Substitutions in an antibody Fv against SdhE

The antibody covers a mostly helical surface of SdhE, the FAD assembly factor from Alphaproteobacteria. An arginine-rich helix near the N-terminus runs into a short loop and then a second helix, presenting tyrosines among charged side chains. All structures and outcomes here are computed, so statements about binding describe predicted interface quality that no experiment has checked.

Target: MTSEKLSNRARRLIYQASYTGMKETDLLLGHFAKVHLPDLNDNELDDFEALLKVGDPIIYAWVMEKEPVPMHYNTRVFQLIKKFKKI

Starting Fv: VH: EVQLVESGGGVVQPGGSLRLSCVASGFTVSEYDMNWVRQAPGKGLEWVAFVMGGRNNKYYAESVRGRFTISRDDSKNTVFLQMDSLRPEDTAIYYCAKGPNPDDDDGNPGSFEHWGQGTLVTVSS VL: QSALTQPASVSGSPGQSITISCTGTTSDVGIFLFLSWYQQHPGKAPKAIIFDDDERPSGISNRFSGSKFGNTASLTISGLQAEDEADYYCAALASNREWLFGGGTKVTVL

Predicted structure:
């Protein structure tokens, strides 16, 4: 949180996560990104970026456990998002 | 050279409607975040709305939600602001502002990189 | 969610340095990301002078510098010149996905 200037990639991903389209996912992913992306390594950023590309309705269904998350999206980053959601 | 030219302002009674246009040149509007920012006479800047580049995601300030609609016509390289149910507090100069490409690592997310000259909207009874 | 606070006015003599502050009044995380600064001369449209806390757009003098620490950003104008007399606004993304502008600071060159 108090680290030096964010990388250009982290900065872009925080912006994209804040404006995904749906209010619920914007607020969840945007706030998660602001708190966590400064501390993620490159592999974890890859996982987050891949998740963003899936699309809001699908991500929301996975996080709310309405649909099972596929194995290759069930990453440490995805588990952190679920924990951040508190449900 | 990037240019933005706003038009469509005027005087209208409360409850009326206006449609503002922002014609862009020097870039393709659909690739960049496009914003409306307003300034009431003698007051500061207030963000109004934007449409996200490369997408159709649209966002509004709470003060205008449900009354204003932002849109793009890519064939005319133009951004619009449809303003309905206008109120005296909507009286302002309305600026069109170009933001970055949100998919570009070298962009400056959330910035207002270029501004038009503005168009005046006056809502008075 | 609260506004960005700027002093109403700041003044200085030619050749001096001045600093304009921009402070978020509330934030759970204490971070205002994507902070930018704009200059507006009377009767003119705003012009971007600082992006991303401290980066200058092409064509902006290195007399303008930006910094941010915690919930406060600063714009410094060194070598103050008559043409720097203008209104200055900070802007940042708020936690509610809205963009906030500060109230503006009028810079007077004495």
């Amino acid at each position: 949180m108090t680290s030096e200037k964010l990388s250009n990639r982290a900065r872009r991903l925080i912006y994209q996560a804040s404006y995904t389209g749906m209010k619920e996912t914007d607020l969840l992913l945007g706030h998660f990104a602001k708190v966590h992306l400064p501390d993620l390594n490159d592999n974890e950023l890859d996982d987050f970026e891949a998740l963003l590309k899936v699309g809001d309705p699908i991500i929301y269904a996975w996080v709310m456990e309405k649909e099972p998350v596929p194995m290759h999206y069930n990453t440490r980053v995805f588990q952190l998002i679920k924990k951040f959601k508190k449900i | 050279e990037v240019q933005l030219v706003e038009s469509g302002g005027g005087v209208v009674q409360p409850g009326g409607s206006l449609r503002l246009s922002c014609v862009a040149s020097g870039f393709t509007v659909s690739e960049y975040d496009m914003n409306w920012v307003r300034q009431a006479p003698g007051k500061g800047l207030e963000w109004v709305a934007f449409v996200m580049g490369g997408r159709n995601n649209k966002y509004y300030a709470e003060s205008v939600r449900g009354r204003f609609t932002i849109s793009r016509d890519d064939s005319k390289n133009t951004v619009f602001l449809q303003m309905d149910s206008l109120r005296p507090e909507d009286t302002a100069i309305y600026y069109c502002a170009k933001g970055p490409n949100p998919d570009d690592d070298d962009g400056n997310p959330g910035s207002f990189e270029h501004w038009g000259q503005g168009t005046l909207v006056t809502v008075s009874s | 969610q609260s506004a960005l606070t700027q002093p109403a006015s700041v003044s200085g003599s030619p050749g001096q340095s001045i600093t304009i502050s921009c402070t978020g009044t509330t934030s759970d995380v204490g971070i205002f990301l994507f902070l930018s600064w704009y200059q507006q001369h009377p009767g003119k449209a705003p012009k971007a002078i600082i992006f991303d806390d401290d980066e200058r757009p092409s064509g902006i003098s290195n007399r303008f510098s930006g910094s941010k620490f915690g919930n406060t950003a600063s714009l410094t104008i060194s070598g103050l010149q008559a043409e720097d007399e203008a209104d200055y606004y900070c802007a940042a993304l708020a936690s509610n996905r809205e963009w906030l502008f500060g109230g503006g600071t009028k810079v007077t060159v004495l």

Numbering runs sequentially along each chain and follows no antibody scheme. In the starting model, heavy-chain CDR-H3 lies along target Arg11, Arg12, Tyr15 and Gln16, while CDR-H2 and light-chain CDR-L3 meet around target Tyr19. Each mutant is compared with the parent sequence, meaning the best design up to that point.

1. Light-chain I31F is predicted to be harmless, with no real gain either. Neither isoleucine nor phenylalanine holds a steady target contact from this CDR-L1 position, which probably explains the indifference. The parent sequence stays as it is.

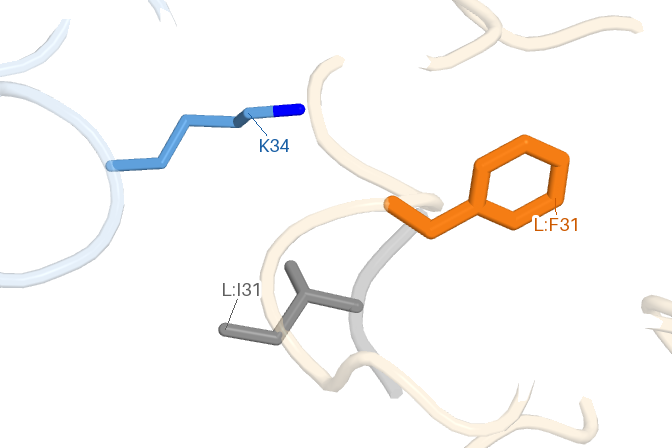
Light-chain I31F with target Lys34, the old binder laid onto the new pose; in the close-ups, old side chains are gray, new ones orange and target residues blue. Throughout, dashed lines are the polar contacts of just the one model drawn; some don't hold up in repeat predictions, and the text doesn't count them.

2. With heavy-chain F50L, predicted affinity falls. Leucine still rests against target Tyr19 from CDR-H2, as phenylalanine does, but light-chain Arg97 loses touch with target Leu27. A flat ring may support the tyrosine and its surroundings better than a smaller, branched side chain. Phe50 stays.

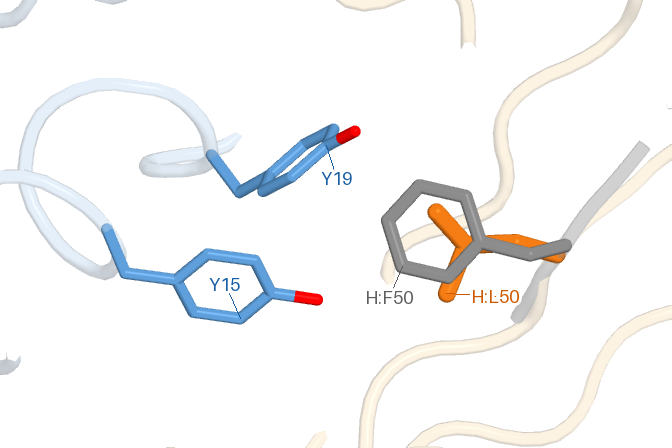
Heavy-chain F50L with target Tyr15 and Tyr19.

3. Heavy-chain Y59D plus light-chain D54N is predicted to diminish binding sharply, and no reliable complex emerges. In the parent sequence, Tyr59 lies against target Tyr19 and hydrogen-bonds to the Gly21 backbone and Asp26, while Asp54 in CDR-L2 forms a salt bridge with target Lys5. The mutant puts an acid near Asp26 and removes the charge facing Lys5. Either could hurt, and neither is kept.

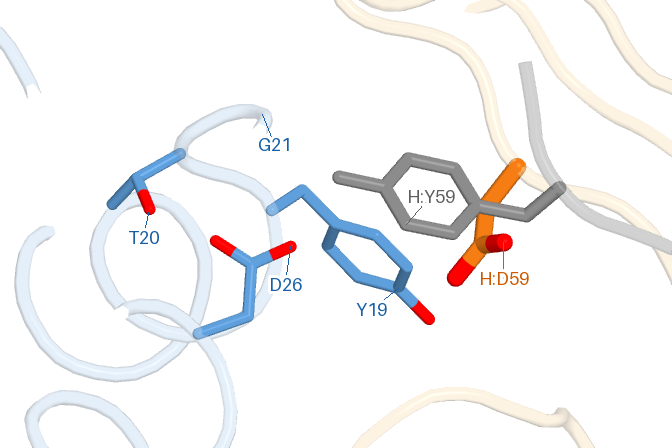
Heavy-chain Y59D with target Tyr19, Thr20, Gly21 and Asp26.

4. Heavy-chain G107W is expected to give a weaker binder. The CDR-H3 glycine makes a backbone hydrogen bond to target Arg11, whereas tryptophan spreads over Arg11, Arg12 and Tyr15. Meanwhile, heavy-chain Asp105 loses its packing against Arg12, Pro109 leaves Tyr15, and Asn57 drops its bond to the Thr20 backbone. The big ring seems to make room at its neighbors' expense, and it is discarded.

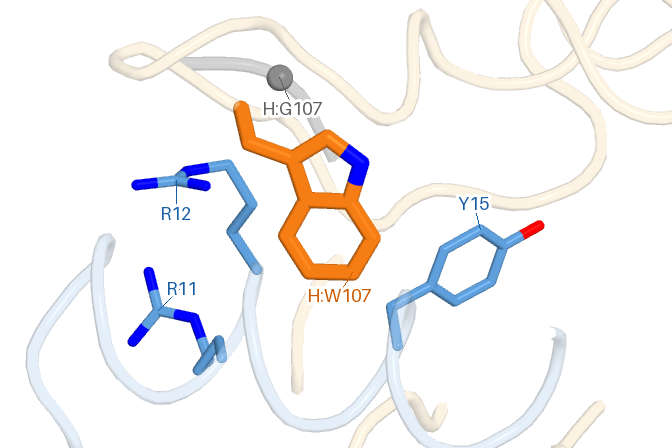
Heavy-chain G107W with target Arg11, Arg12 and Tyr15.

5. Predicted affinity falls steeply for heavy-chain D33I with light-chain R97K, which cannot be placed on the target with confidence. Asp33 in CDR-H1 hydrogen-bonds to target Tyr15, something an isoleucine side chain cannot do. Arg97 bonds to the Tyr19 backbone, lies along Lys23 and Leu27, and pairs with Asp26. Lysine keeps the charge but lacks the broad guanidinium group. The blame cannot be divided, and both are dropped.

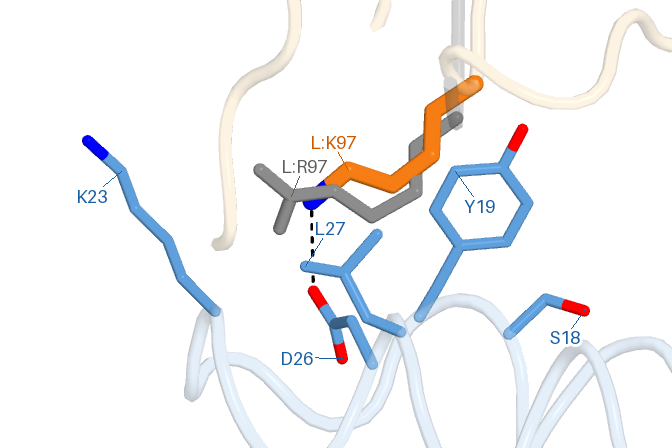
Light-chain R97K with target Ser18, Tyr19, Lys23, Asp26 and Leu27.

6. Heavy-chain P102L is predicted to be very harmful, leaving the binding mode uncertain. Pro102 sits against target Tyr15, and its backbone hydrogen-bonds to Gln16. Leucine is hydrophobic too, but the proline ring likely holds this part of CDR-H3 in a shape that suits both contacts. Proline remains.

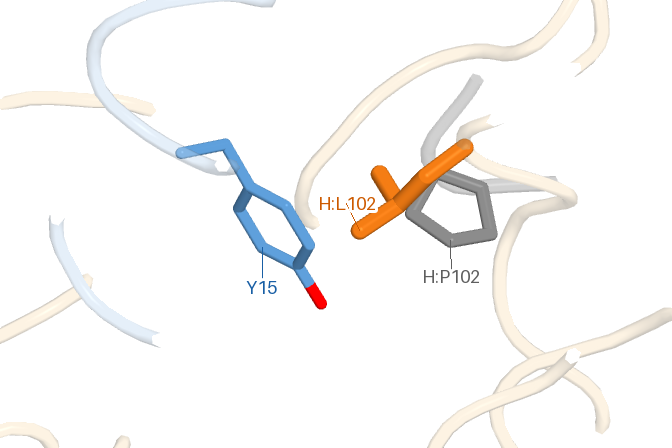
Heavy-chain P102L with target Tyr15.

7. Heavy-chain D33E is expected to make a much weaker binder, again without a trustworthy pose. Glutamate keeps the charge of Asp33 and adds only a methylene. The hydrogen bond and close fit to target Tyr15 therefore appear to need a carboxylate at just the right distance. The parent sequence is unchanged.

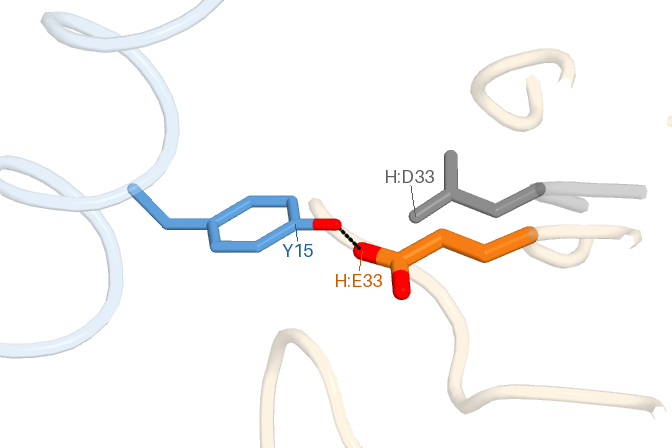
Heavy-chain D33E with target Tyr15.

8. Heavy-chain Y59V is predicted to diminish binding greatly. Valine still touches target Tyr19, but the hydrogen bonds to the Gly21 backbone and Asp26 disappear, as does the contact between light-chain Arg97 and target Leu27. Tyrosine's reach and hydroxyl, which the aspartate of mutant 3 also lacks, seem to matter here. Tyr59 is retained.

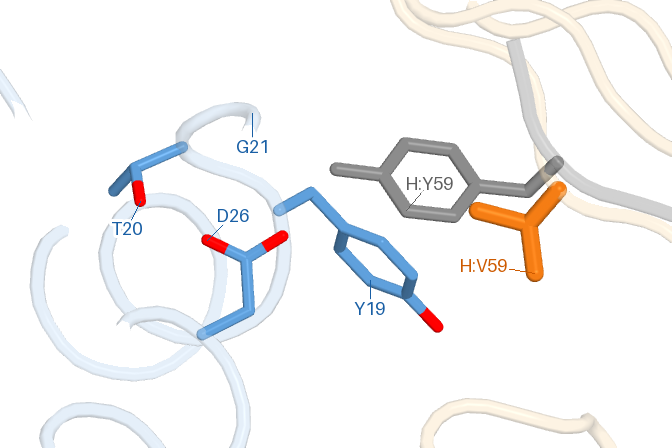
Heavy-chain Y59V with target Tyr19, Thr20, Gly21 and Asp26.

9. Combining heavy-chain M52L and G110V is predicted to be very harmful, and the model settles on no convincing arrangement. Met52 in CDR-H2 lies against both target Tyr15 and Tyr19, while Gly110 in CDR-H3 only grazes Tyr15. Branched leucine may fit the rings poorly, or valine may crowd the loop. Neither goes forward.

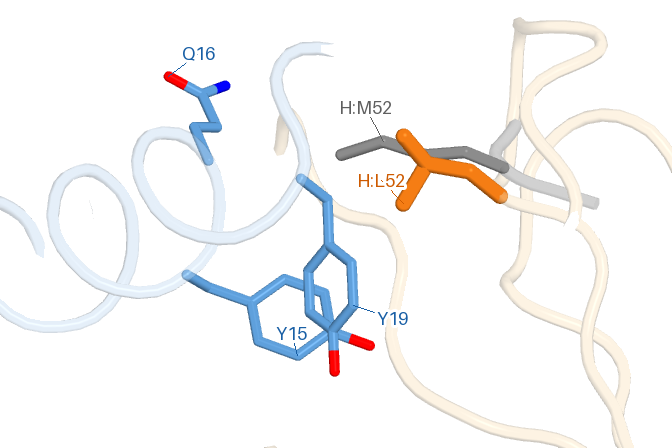
Heavy-chain M52L with target Tyr15, Gln16 and Tyr19.

10. Light-chain F34L with light-chain W99R is predicted to boost binding. In CDR-L1, Phe34 covers target Arg11, Ile14 and Tyr15, while leucine reaches only Arg11. In CDR-L3, Trp99 hydrogen-bonds to target Tyr19, whereas arginine lies against Tyr15 and hydrogen-bonds to it. Light-chain Leu93 also gains contact with Tyr15. Arginine suits tyrosine well, offering both hydrogen-bond donors and a flat charged group, though this pair does not isolate its effect. Both substitutions enter the parent sequence.

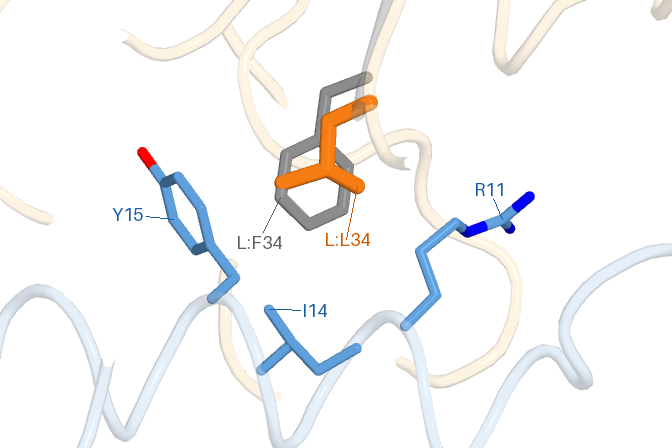
Light-chain F34L with target Arg11, Ile14 and Tyr15.

11. For heavy-chain R55G with heavy-chain N108T, predicted affinity falls a long way and the pose becomes unreliable. Arg55 in CDR-H2 only brushes target Gln16, and Asn108 in CDR-H3 hardly reaches Arg11. These contacts do not explain the loss, though altered loop shapes might. The pair is rejected.

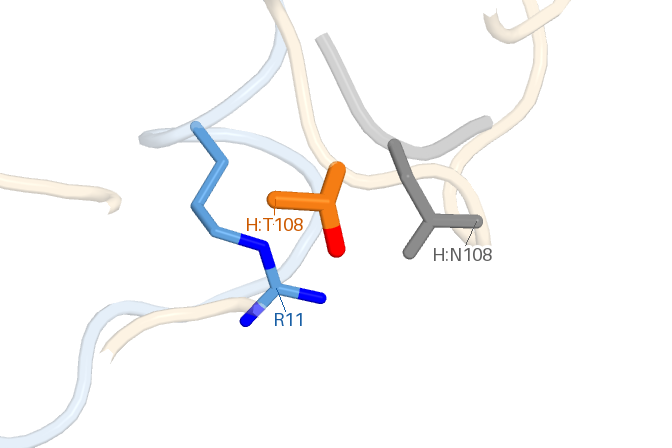
Heavy-chain N108T with target Arg11.

12. Heavy-chain P102G plus light-chain D54G is expected to be a far weaker binder, with no dependable docking. Glycine removes the proline ring beside target Tyr15 and probably loosens the backbone that bonds to Gln16. The other substitution removes the acid facing target Lys5. This agrees with mutant 6, although Asp54 may share the responsibility. Both are left behind.

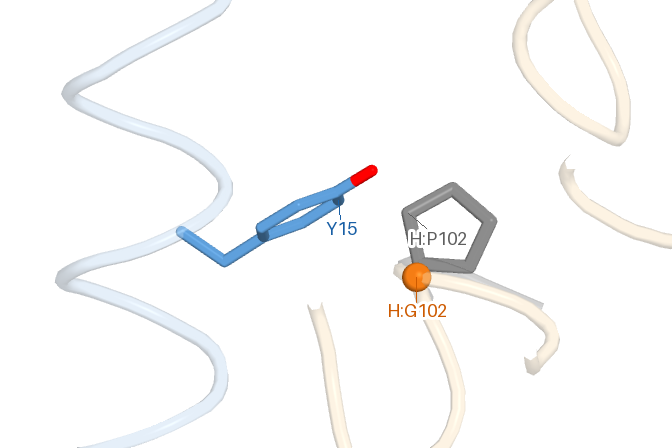
Heavy-chain P102G with target Tyr15.

13. Heavy-chain G107A together with light-chain L34F is predicted to be helpful. The restored phenylalanine again covers target Ile14 and Tyr15 as well as Arg11. Alanine gives up glycine's backbone bond to Arg11 and barely meets it. Heavy-chain Pro109 also loses contact with Arg11, and light-chain Asp52 loses a backbone hydrogen bond to target Lys5. The wider aromatic cover may outweigh these losses, and a methyl may fit where tryptophan is disruptive, but neither substitution is tested alone. This becomes the parent sequence, with Arg99 retained.

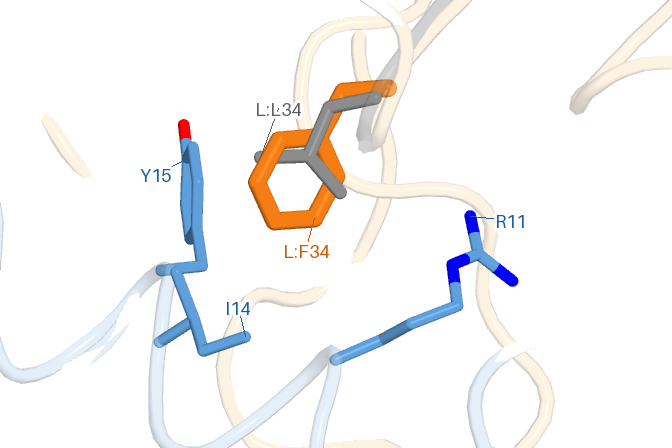
Light-chain L34F with target Arg11, Ile14 and Tyr15.

14. Heavy-chain F50L with heavy-chain D103G is predicted to diminish binding severely. Leu50 still meets target Tyr19, but glycine replaces the hydrogen bond from Asp103 to Gln16 with only glancing contact at Arg12 and Gln16. Heavy-chain Asp105 loses a backbone bond to target Asn8, while light-chain Leu33 gains Ile14. F50L alone is predicted to cost less in mutant 2, which suggests that D103G adds damage, although the parent sequences differ. Neither is adopted.

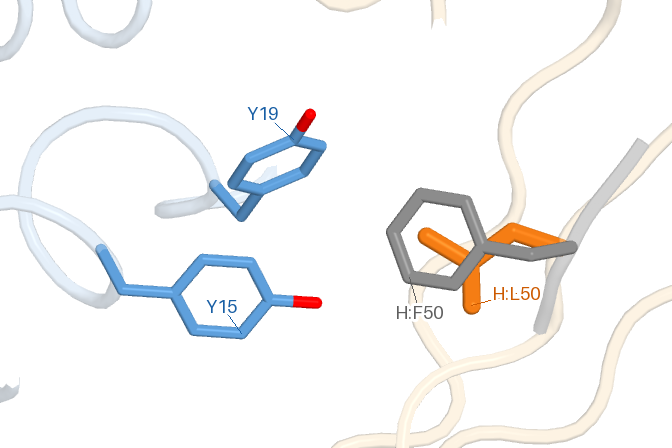
Heavy-chain F50L with target Tyr15 and Tyr19.

15. Light-chain A94M is predicted to be very harmful, yielding no credible complex. Ala94 in CDR-L3 makes only marginal contact with target Lys34, so lost contacts offer little explanation. The longer methionine may disturb the loop that carries Arg97 and Arg99. Alanine stays.

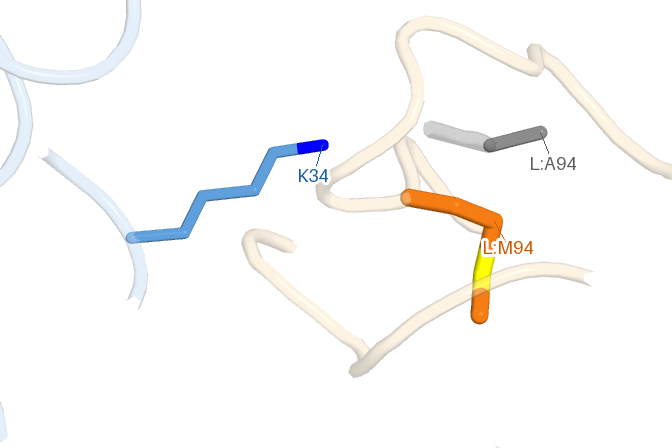
Light-chain A94M with target Lys34, the mutant laid onto the earlier design's pose.

16. With heavy-chain P109L, predicted affinity rises. Proline in this CDR-H3 position touches target Tyr15, while leucine keeps that contact and extends to Arg12. Light-chain Leu33 gains contact with target Ile14, and heavy-chain Asp105 loses its backbone bond to Asn8. Leucine plausibly fills the space between the tyrosine ring and the aliphatic stem of the arginine. The substitution is kept.

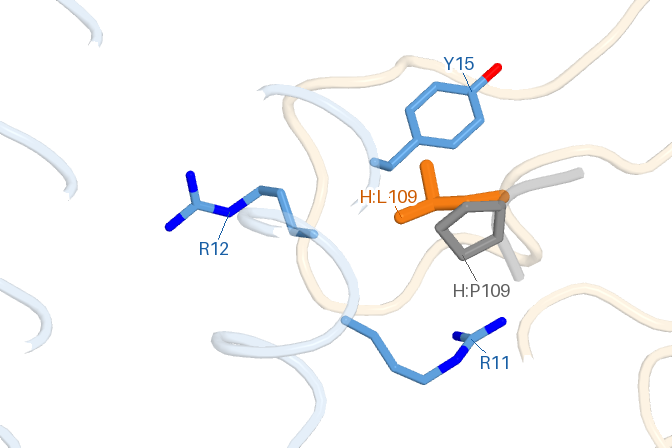
Heavy-chain P109L with target Arg11, Arg12 and Tyr15.

Mutant 16 is the best design overall and is expected to be a much stronger binder than the starting Fv, with a confidently modelled interface. It carries heavy-chain G107A and P109L and light-chain W99R.

Final Fv: VH: EVQLVESGGGVVQPGGSLRLSCVASGFTVSEYDMNWVRQAPGKGLEWVAFVMGGRNNKYYAESVRGRFTISRDDSKNTVFLQMDSLRPEDTAIYYCAKGPNPDDDDANLGSFEHWGQGTLVTVSS VL: QSALTQPASVSGSPGQSITISCTGTTSDVGIFLFLSWYQQHPGKAPKAIIFDDDERPSGISNRFSGSKFGNTASLTISGLQAEDEADYYCAALASNRERLFGGGTKVTVL

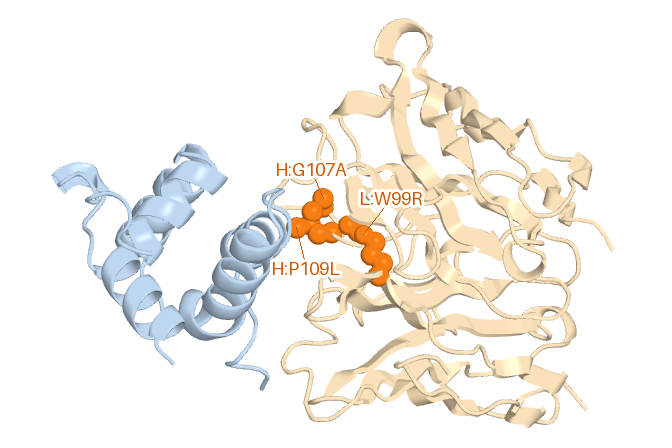
The final complex, with the target in pale blue, the binder in pale orange and side chains that differ from the start as orange spheres.

The predictions favor a binder that closely surrounds target Tyr15 and Tyr19. At Tyr15, that means a short acid at heavy-chain 33, proline at 102 and leucine at 109, with light-chain Phe34 and Arg99 alongside, though the last two are only tested in pairs. At Tyr19, they favor aromatics at heavy-chain 50 and 59, the latter with a hydroxyl that reaches target Gly21 and Asp26. Heavy-chain Met52 spans both tyrosines.

Around this center, the best model matches charges: light-chain Arg97 with target Asp26, light-chain Asp54 with Lys5, and heavy-chain Asp105 with Arg12. Heavy-chain Asp103 adds a hydrogen bond to Gln16. Support for these comes from modelled contacts or combined substitutions, so their individual worth is less certain.

The predictions argue against bulk at heavy-chain 107 or light-chain 94, against lengthening heavy-chain Asp33, and against replacing heavy-chain Phe50, Tyr59 or Pro102 with aliphatic side chains. Even a conservative substitution, or one at a position with little target contact, can carry a large predicted cost.